# Side-chain changes in a helical minibinder against CheW

The target was the chemotaxis protein CheW from Roseobacteraceae.

Target sequence: MTDSAETQMVLTFALDGETFAIPVGHVDEIIDPLPITRAPNADAFAPGLINVRGAIAPFVDLRHRLGMRPAEVQEASRVLVLDLVVGGEATKVAMLADDVADITETAVADLEAVPELGVRWPIDLIRGVAKKDGALVIVLDVDAAFAPQNLQ

Starting binder sequence: SYEEIRETIRELDRMGREIVRAYESVMRAILDPDSGVTDHELKIKILQLGIKIYNFREKFRFLIRLIRAAQ

Backbone model:
């Protein structure tokens, strides 16, 4: 992920009033919320599948993985379709965001560890925290946060 | 020739930087809270365009590194 440059472009989005970020290279598209087809062994974290113009993708509720309250779809809500490569296998994963805000540059070397924030969220899902305009931007570890293996 | 290839690569790299700069000017004009733009659908379209532009730019820069390593 960070083998080329000191900085990377990230897409920022909101979950439960907090600003999160994912590297733009993992984002395929932003779409309106679509119905979820329930899977036989679904749970609150991985409730089912979503059909994105004929491509089937698992839908992941990142709020649940982060210990947040369940999301309600709002007018600003959007689905992020992500391109992941785990174990050499390409797959798409969809997630709900409360709002999609900006694309901005983040210095990877300047990310701060999450000692004060770690008590709220699993720290293994977070790469670090950046400051932007006096607010915190929580940069996700995409491989940990969206790994298909965690959909057991 | 090699010189034509090098000159073309420099020109494409310059054009890529100009495209990013032009996009960022448009993105800021639309996303700036003081712009008066409240069209959420337009905001999403601009962000989606940005995703494509930045990913294309990164792939092009990667291609340049591969070409230089092959020398």
């Amino acid at each position: 992920m960070t083998d080329s440059a000191e900085t990377q472009m990230v897409l920022t989005f909101a979950l439960d009033g907090e600003t999160f970020a994912i590297p733009v290279g993992h984002v395929d598209e932003i779409i309106d919320p679509l119905p979820i087809t329930r899977a036989p062994n679904a749970d609150a974290f991985a409730p089912g599948l979503i059909n994105v113009r004929g491509a089937i993708a698992p839908f992941v509720d990142l709020r649940h993985r982060l210990g947040m309250r369940p999301a309600e779809v709002q007018e600003a809500s959007r689905v992020l379709v992500l391109d992941l490569v785990v174990g050499g296998e390409a797959t798409k994963v969809a997630m709900l965001a409360d709002d999609v805000a900006d694309i901005t540059e983040t210095a990877v070397a300047d990310l701060e560890a999450v000692p004060e924030l770690g008590v709220r969220w699993p720290i293994d899902l977070i790469r670090g925290v950046a400051k932007k305009d006096g607010a915190l931007v929580i940069v996700l570890d995409v491989d940990a946060a969206f790994a298909p293996q965690n959909l057991q | 020739s090699y010189e034509e290839i090098r000159e073309t690569i420099r020109e494409l790299d310059r054009m890529g930087r100009e495209i990013v700069r032009a996009y960022e000017s448009v993105m800021r004009a639309i996303l700036d809270p003081d712009s008066g733009v409240t069209d959420h659908e337009l905001k999403i379209k601009i962000l989606q365009l940005g995703i494509k532009i930045y990913n294309f730019r990164e792939k092009f820069r990667f291609l340049i590194r591969l070409i230089r390593a092959a020398q």

All structures and binding effects described here were inferred by computation, not observed in experiments.

## Design 1

With Y23→K + Y54→R + E58→L in the starting binder, predicted affinity fell sharply, and the complex could not be modelled reliably. On the binder's second helix, Y54 had rested against target M9 and I103, while Y23 and E58 had made little or no contact. Putting a charge on that nonpolar patch was a plausible cause, though the changes were not separated.

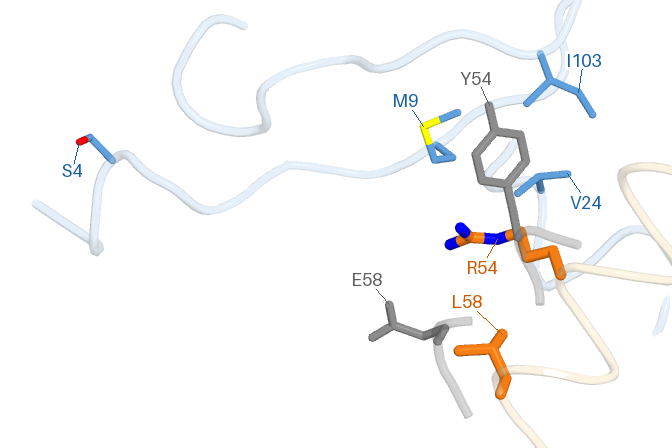
Y54→R and E58→L near target M9, V24 and I103, with old side chains gray, new ones orange and target residues blue. The close-ups each come from a single predicted structure, whose polar contacts are dashed; the discussion ignores those that don't recur across predictions.

## Design 2

Following L31→V + L47→I, predicted binding was essentially unaltered, so the start remained the running best. Binder L47 had lain against target V100, D102 and I103. Isoleucine kept only V100, but the binder's I51 picked up I103, suggesting that neighbouring aliphatic residues could share this surface. Position 31, on the first helix, went from marginal contact to none that persisted.

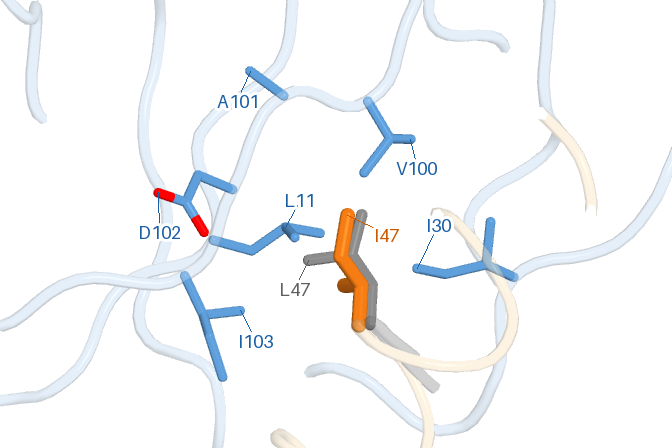
L47→I beside target V100, D102 and I103.

## Design 3

For E41→D + I44→L + K52→R, the prediction was severely impaired binding, with no dependable placement of the binder. Binder E41 and K52 had formed salt bridges with target R78 and D28, and I44 had fitted against target I30 and R78. Each change preserved charge or hydrophobicity, so side-chain shape or reach may have mattered, but the contacts did not reveal where.

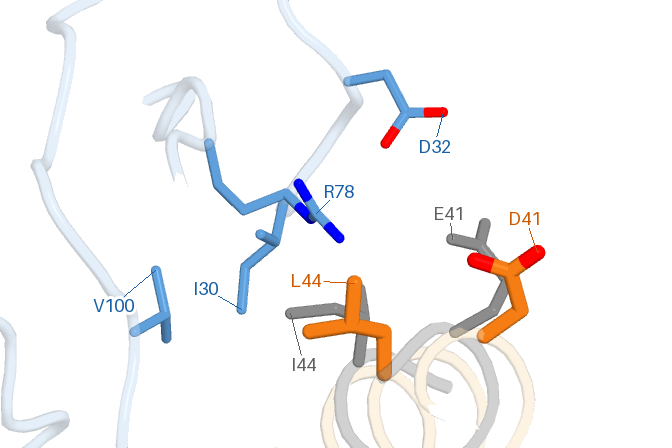
I44→L and E41→D near target I30, D32 and R78.

## Design 4

Between the running best and the E41→V + L47→V + Q48→T variant, neither was clearly the better predicted binder. The shorter side chains only grazed the target. V41 gave up the salt bridge to target R78, and T48 lost glutamine's hydrogen bond to the target I30 backbone. Gains elsewhere may have compensated, including a hydrogen bond from binder H40 to target D99.

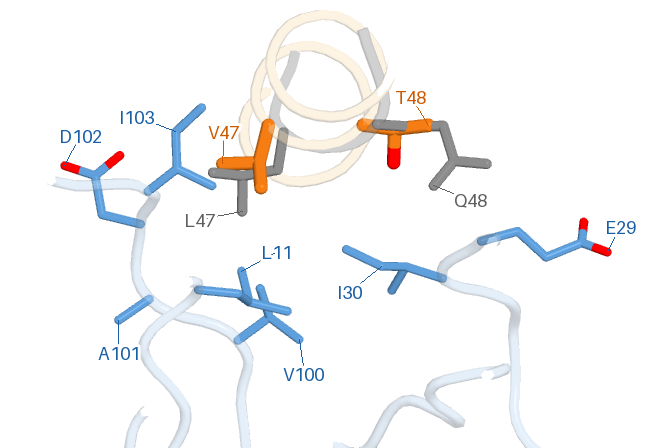
L47→V and Q48→T near target E29, I30, V100 and I103.

## Design 5

With G50→V + N55→Y, predicted affinity stayed about where it was. Binder V50 reached target I103, which glycine had hardly approached. N55 had hydrogen-bonded to the backbone of target V24, and tyrosine extended this to G25 and V27. However, the binder's E41 lost its salt bridge and L47 left target V100, so gains at one end of the helix may have been offset at the other.

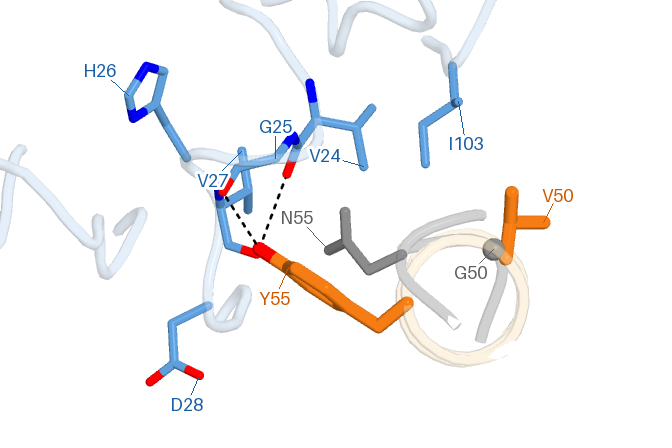
N55→Y and G50→V near target V24, G25, V27 and I103.

## Design 6

Following Q48→M + Y54→R, predicted binding was greatly reduced, and no convincing complex emerged. Binder Q48 had lain against target E29 and hydrogen-bonded to the I30 backbone, a role poorly suited to methionine. Arginine at 54 again accompanied a large loss, consistent with target M9 and I103 preferring an uncharged partner, although either change could have been responsible.

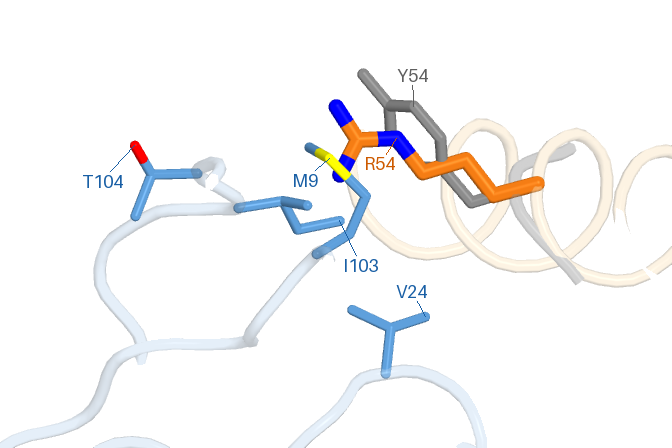
Y54→R near target M9, V24 and I103, with the variant superimposed on the earlier design's pose.

## Design 7

The modelled result of E41→G + Y54→F was largely unchanged binding. Binder F54 kept target M9 and exchanged I103 for V24, so the tyrosine hydroxyl seemed dispensable here. Glycine at 41 removed both the salt bridge to target R78 and an unfavourable approach to the acidic D32, effects that may have cancelled.

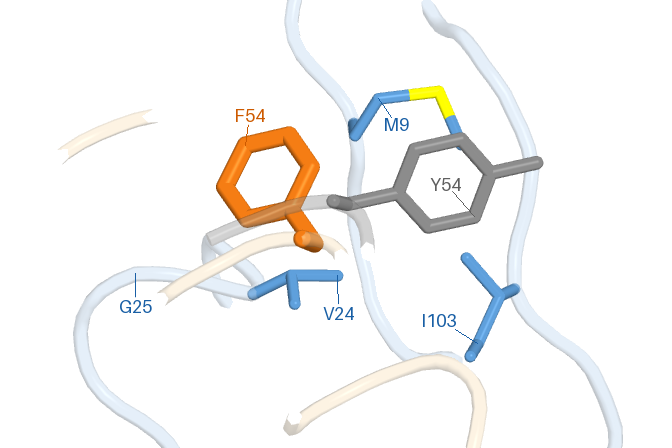
Y54→F among target M9, V24 and I103.

## Design 8

Of the running best and the L31→P + K43→M variant, the running best was by far the better predicted binder. The variant found no well-defined position on the target. Binder L31 had only brushed target A101 and D102, and K43 had no persistent partner, so lost contacts explained little. Proline, which lacks a backbone NH, may have distorted the first helix.

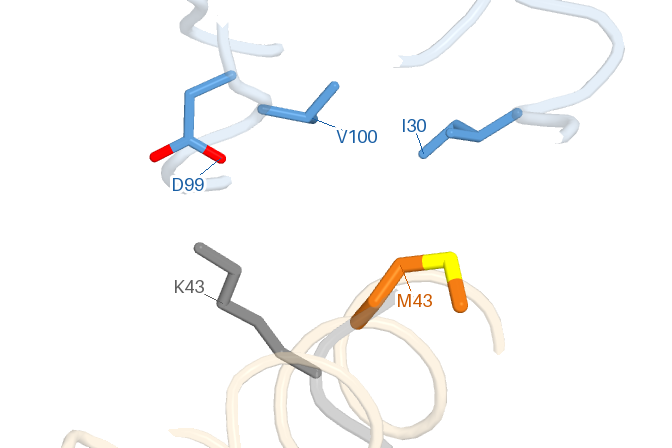
K43→M near target D99 and V100, with the variant overlaid on the earlier design's pose.

## Design 9

With E41→D + I44→Y, predicted affinity decreased. Binder Y44 touched target R78 and V100 and hydrogen-bonded to D99, but gave up isoleucine's contact with target I30. D41 meanwhile lost hold of R78. The new polar bond may have been a poor trade for a compact hydrophobic fit against I30.

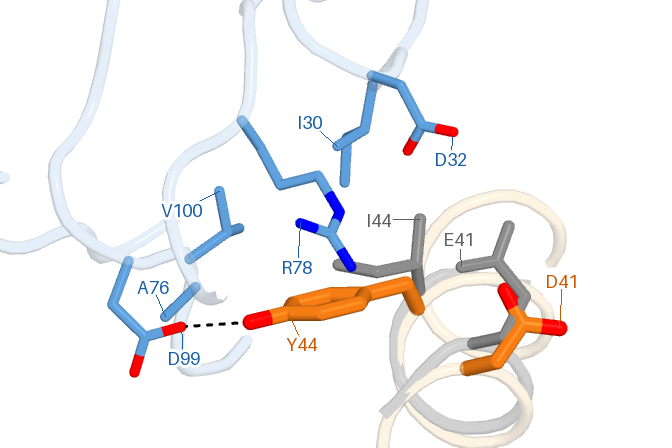
I44→Y and E41→D around target I30, R78, D99 and V100.

## Design 10

Following S1→N + N55→H + F62→L, predicted binding was reduced. Binder H55 lay against target G25 and hydrogen-bonded to the V27 backbone, whereas asparagine had engaged V24. The salt bridge from binder K52 to target D28 disappeared, but that had also happened without penalty in designs 4 and 7. Positions 1 and 62 stayed off the interface, and the contacts left the decline unexplained.

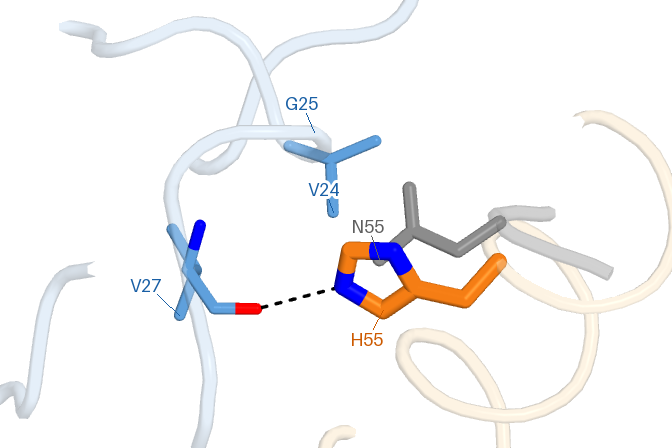
N55→H beside target V24, G25 and V27.

## Design 11

For H40→E + G50→M + R57→M, the prediction was little change in binding. Binder H40 had skimmed target A76, R78 and D99, and glutamate remained just as peripheral, forming no salt bridge with R78. M50 reached target I103, while position 57 had no lasting partner. As in design 5, added bulk at 50 coincided with loss of the E41 salt bridge and no net benefit.

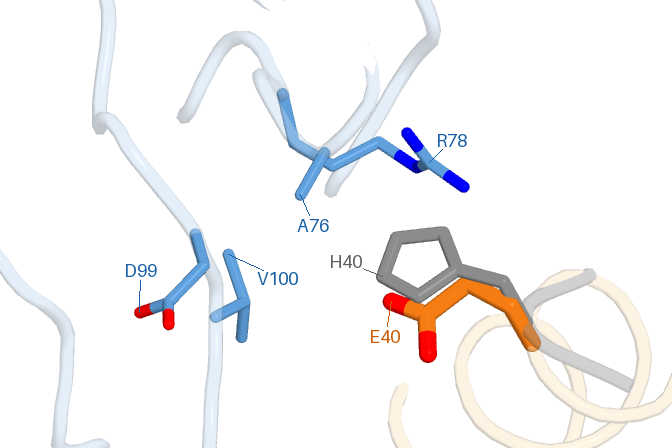
H40→E near target A76, R78, D99 and V100.

## Design 12

Compared with the L47→Q + Q48→L variant, the running best was much the stronger predicted binder. The variant adopted a different pose, in which Q47 took over the contact with target E29 and the I30 backbone hydrogen bond, while L48 met L11, I30, V100, D102 and I103. The binder residues had effectively swapped partners. This suggested that the order of hydrophobic and polar side chains helped set the helix's position.

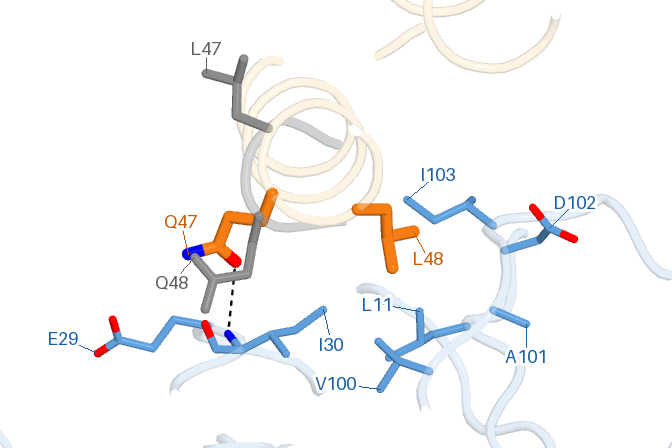
Q48→L and L47→Q near target E29, I30, V100 and I103, with the old binder superimposed on the new pose.

## Design 13

With L47→I + Q48→K + I51→M, predicted affinity dropped steeply, and the binder's placement became uncertain. I47 had been tolerated in design 2, which pointed towards the other changes. Lysine lacks the amide with which binder Q48 had engaged the target I30 backbone. Flexible methionine may also have fitted less well than I51 among target V24, V27 and I30.

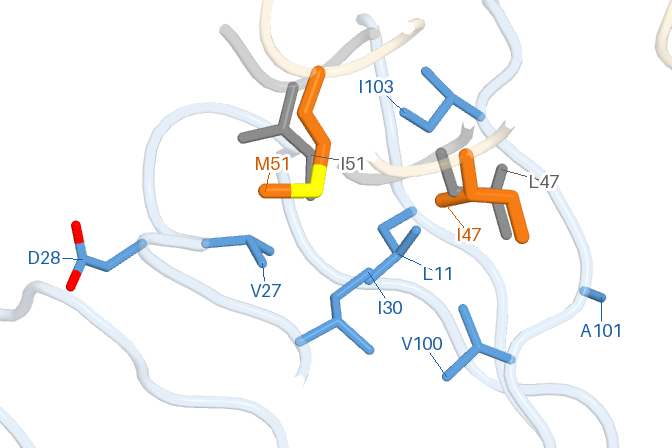
I51→M and L47→I near target V27, I30, V100 and I103.

## Design 14

Following Q48→K + I51→V + Y54→W, predicted binding was much weaker, with no trustworthy model of the complex. Lysine again replaced the amide facing the target I30 backbone. Valine shortened the binder's reach towards target V24, V27 and I30, and tryptophan enlarged the ring beside M9. Any of these could have spoiled the fit.

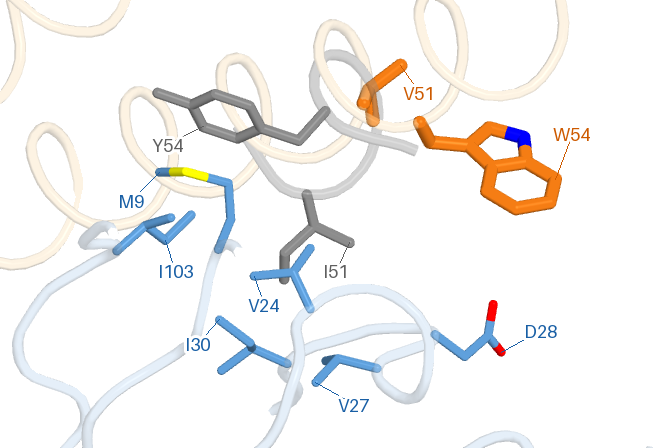
I51→V and Y54→W near target M9, V24, V27 and I30, with the variant placed on the earlier design's pose.

## Design 15

The computed effect of I44→E + L47→F + G50→M was badly impaired binding, without a settled pose. M50 had been accommodated in design 11, making the other changes likelier causes. Glutamate put a charge where binder I44 had covered the hydrophobic target I30, and phenylalanine may have been too bulky for leucine's place against V100, D102 and I103.

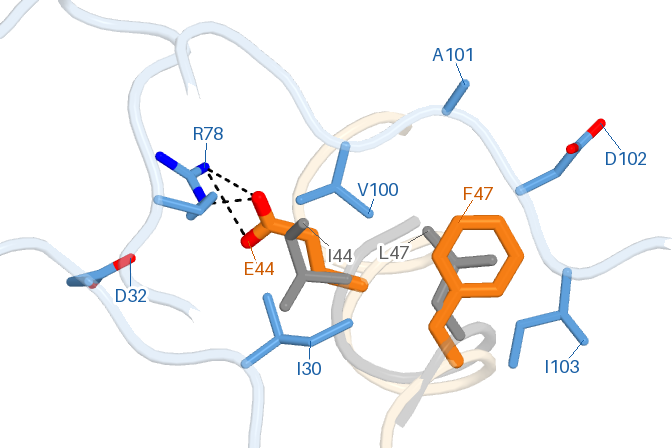
L47→F and I44→E near target I30, R78, V100 and I103.

## Design 16

Between the running best and the E41→I + I44→E variant, predicted binding strongly favored the running best. The variant could not be positioned with confidence. Binder position 41 had already accepted valine and glycine, so E44 was the likelier cause. Even with target R78 nearby, a carboxylate apparently could not replace the nonpolar contact with target I30.

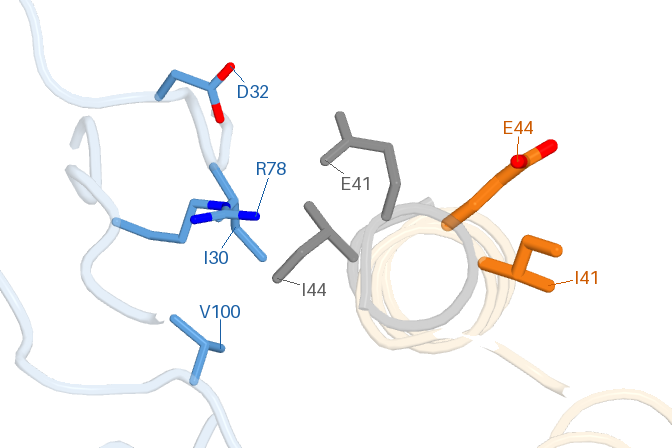
I44→E and E41→I near target I30, D32 and R78, with the variant overlaid on the earlier design's pose.

## Design 17

With H40→Y + E41→D + G50→A, predicted affinity increased, and this design became the running best. Where histidine had been marginal, binder Y40 lay against target A76 and R78 and hydrogen-bonded to the backbones of A76 and V100. The shorter D41 kept the R78 salt bridge without crowding target D32. A50 still only grazed target I103, though alanine generally stabilizes a helix relative to glycine.

Nearby, binder K43 gained a hydrogen bond to the target A101 backbone, and I44 reached V100. The tyrosine offered the most visible explanation, but its contribution was not isolated.

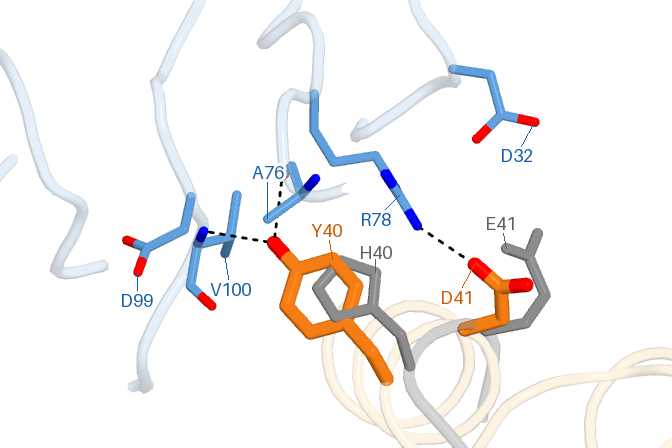
H40→Y and E41→D among target D32, A76, R78 and V100.

## Design 18

Following L31→F + Y54→F on the new running best, predicted binding was reduced. Binder F54 kept target M9 but traded V24 for I103, and F31 found no lasting partner. The binder's first helix gained contacts through V20 and Y23, while Q48 left target E29 and I51 left V24 and I103. Since F54 had been tolerated in design 7, F31 or the altered background may have loosened the centre of the interface.

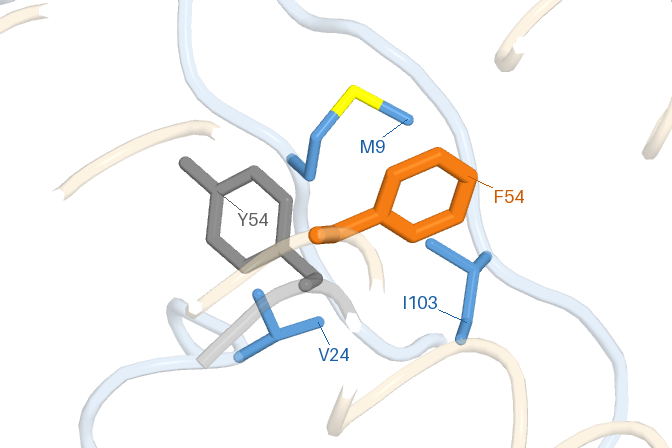
Y54→F near target M9, V24 and I103.

## Design 19

For Q48→N + N55→H, the prediction was improved binding, and both changes were carried forward. Binder N48 retained the hydrogen bond to the target I30 backbone and lay against I30 instead of E29. H55 kept the hydrogen bond to the target V27 backbone that N55 made in the running best, and moved its contact from V24 to G25.

Binder L47 also gained target I30, and Y54 gained G25, so the shorter amide may have let the helix sit more snugly. H55 had appeared in the less favorable design 10, so its own value remained uncertain.

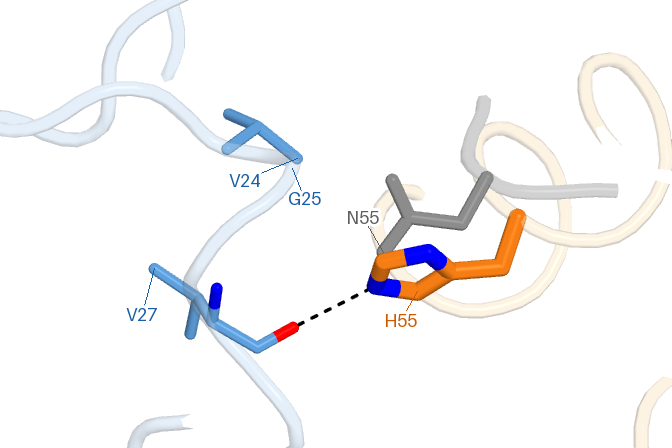
N55→H against target V24, G25 and V27.

## What the target wants from a binder

The best design overall was design 19, carrying H40→Y + E41→D + Q48→N + G50→A + N55→H. Its interface was modelled with confidence, and its predicted binding was far better than that of the start.

Final binder sequence: SYEEIRETIRELDRMGREIVRAYESVMRAILDPDSGVTDYDLKIKILNLAIKIYHFREKFRFLIRLIRAAQ

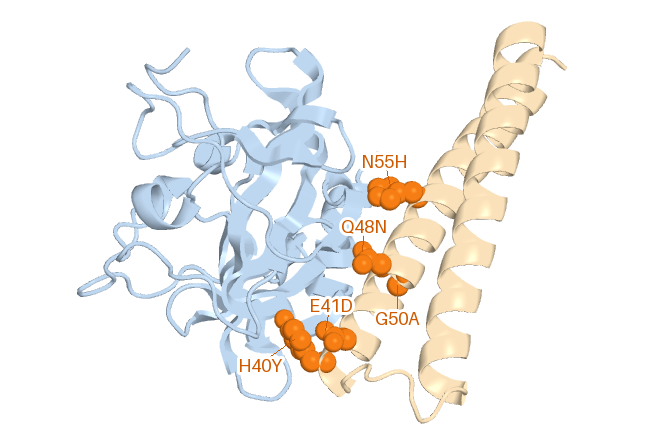
The final complex, with the target pale blue, the binder pale orange and the side chains that differ from the start as orange spheres.

The predictions favored a single helical face with an aliphatic centre. Binder I44, L47 and I51 converged on target I30 and between them covered V27, V100 and I103. Beside them, position 48 did best with a neutral amide bonding to the target I30 backbone, asparagine in the final design.

At one end, the predictions favored tyrosine at binder position 40 to reach the target A76 and V100 backbones, supported by K43 bonding to the V100 and A101 backbones and a short acid at 41 facing R78. At the other, they favored an aromatic ring at 54 against target M9, V24 and G25, and a hydrogen-bonding residue at 55 facing the V27 backbone. Alanine sufficed at 50, and the salt bridge to target D28 appeared dispensable.

The predictions argued against replacing binder I44, especially with an acid, and against arginine at 54, lysine or a large nonpolar side chain at 48, swapping the residues at 47 and 48, and proline at 31. Every design combined several changes, so these preferences remained inferences about individual positions.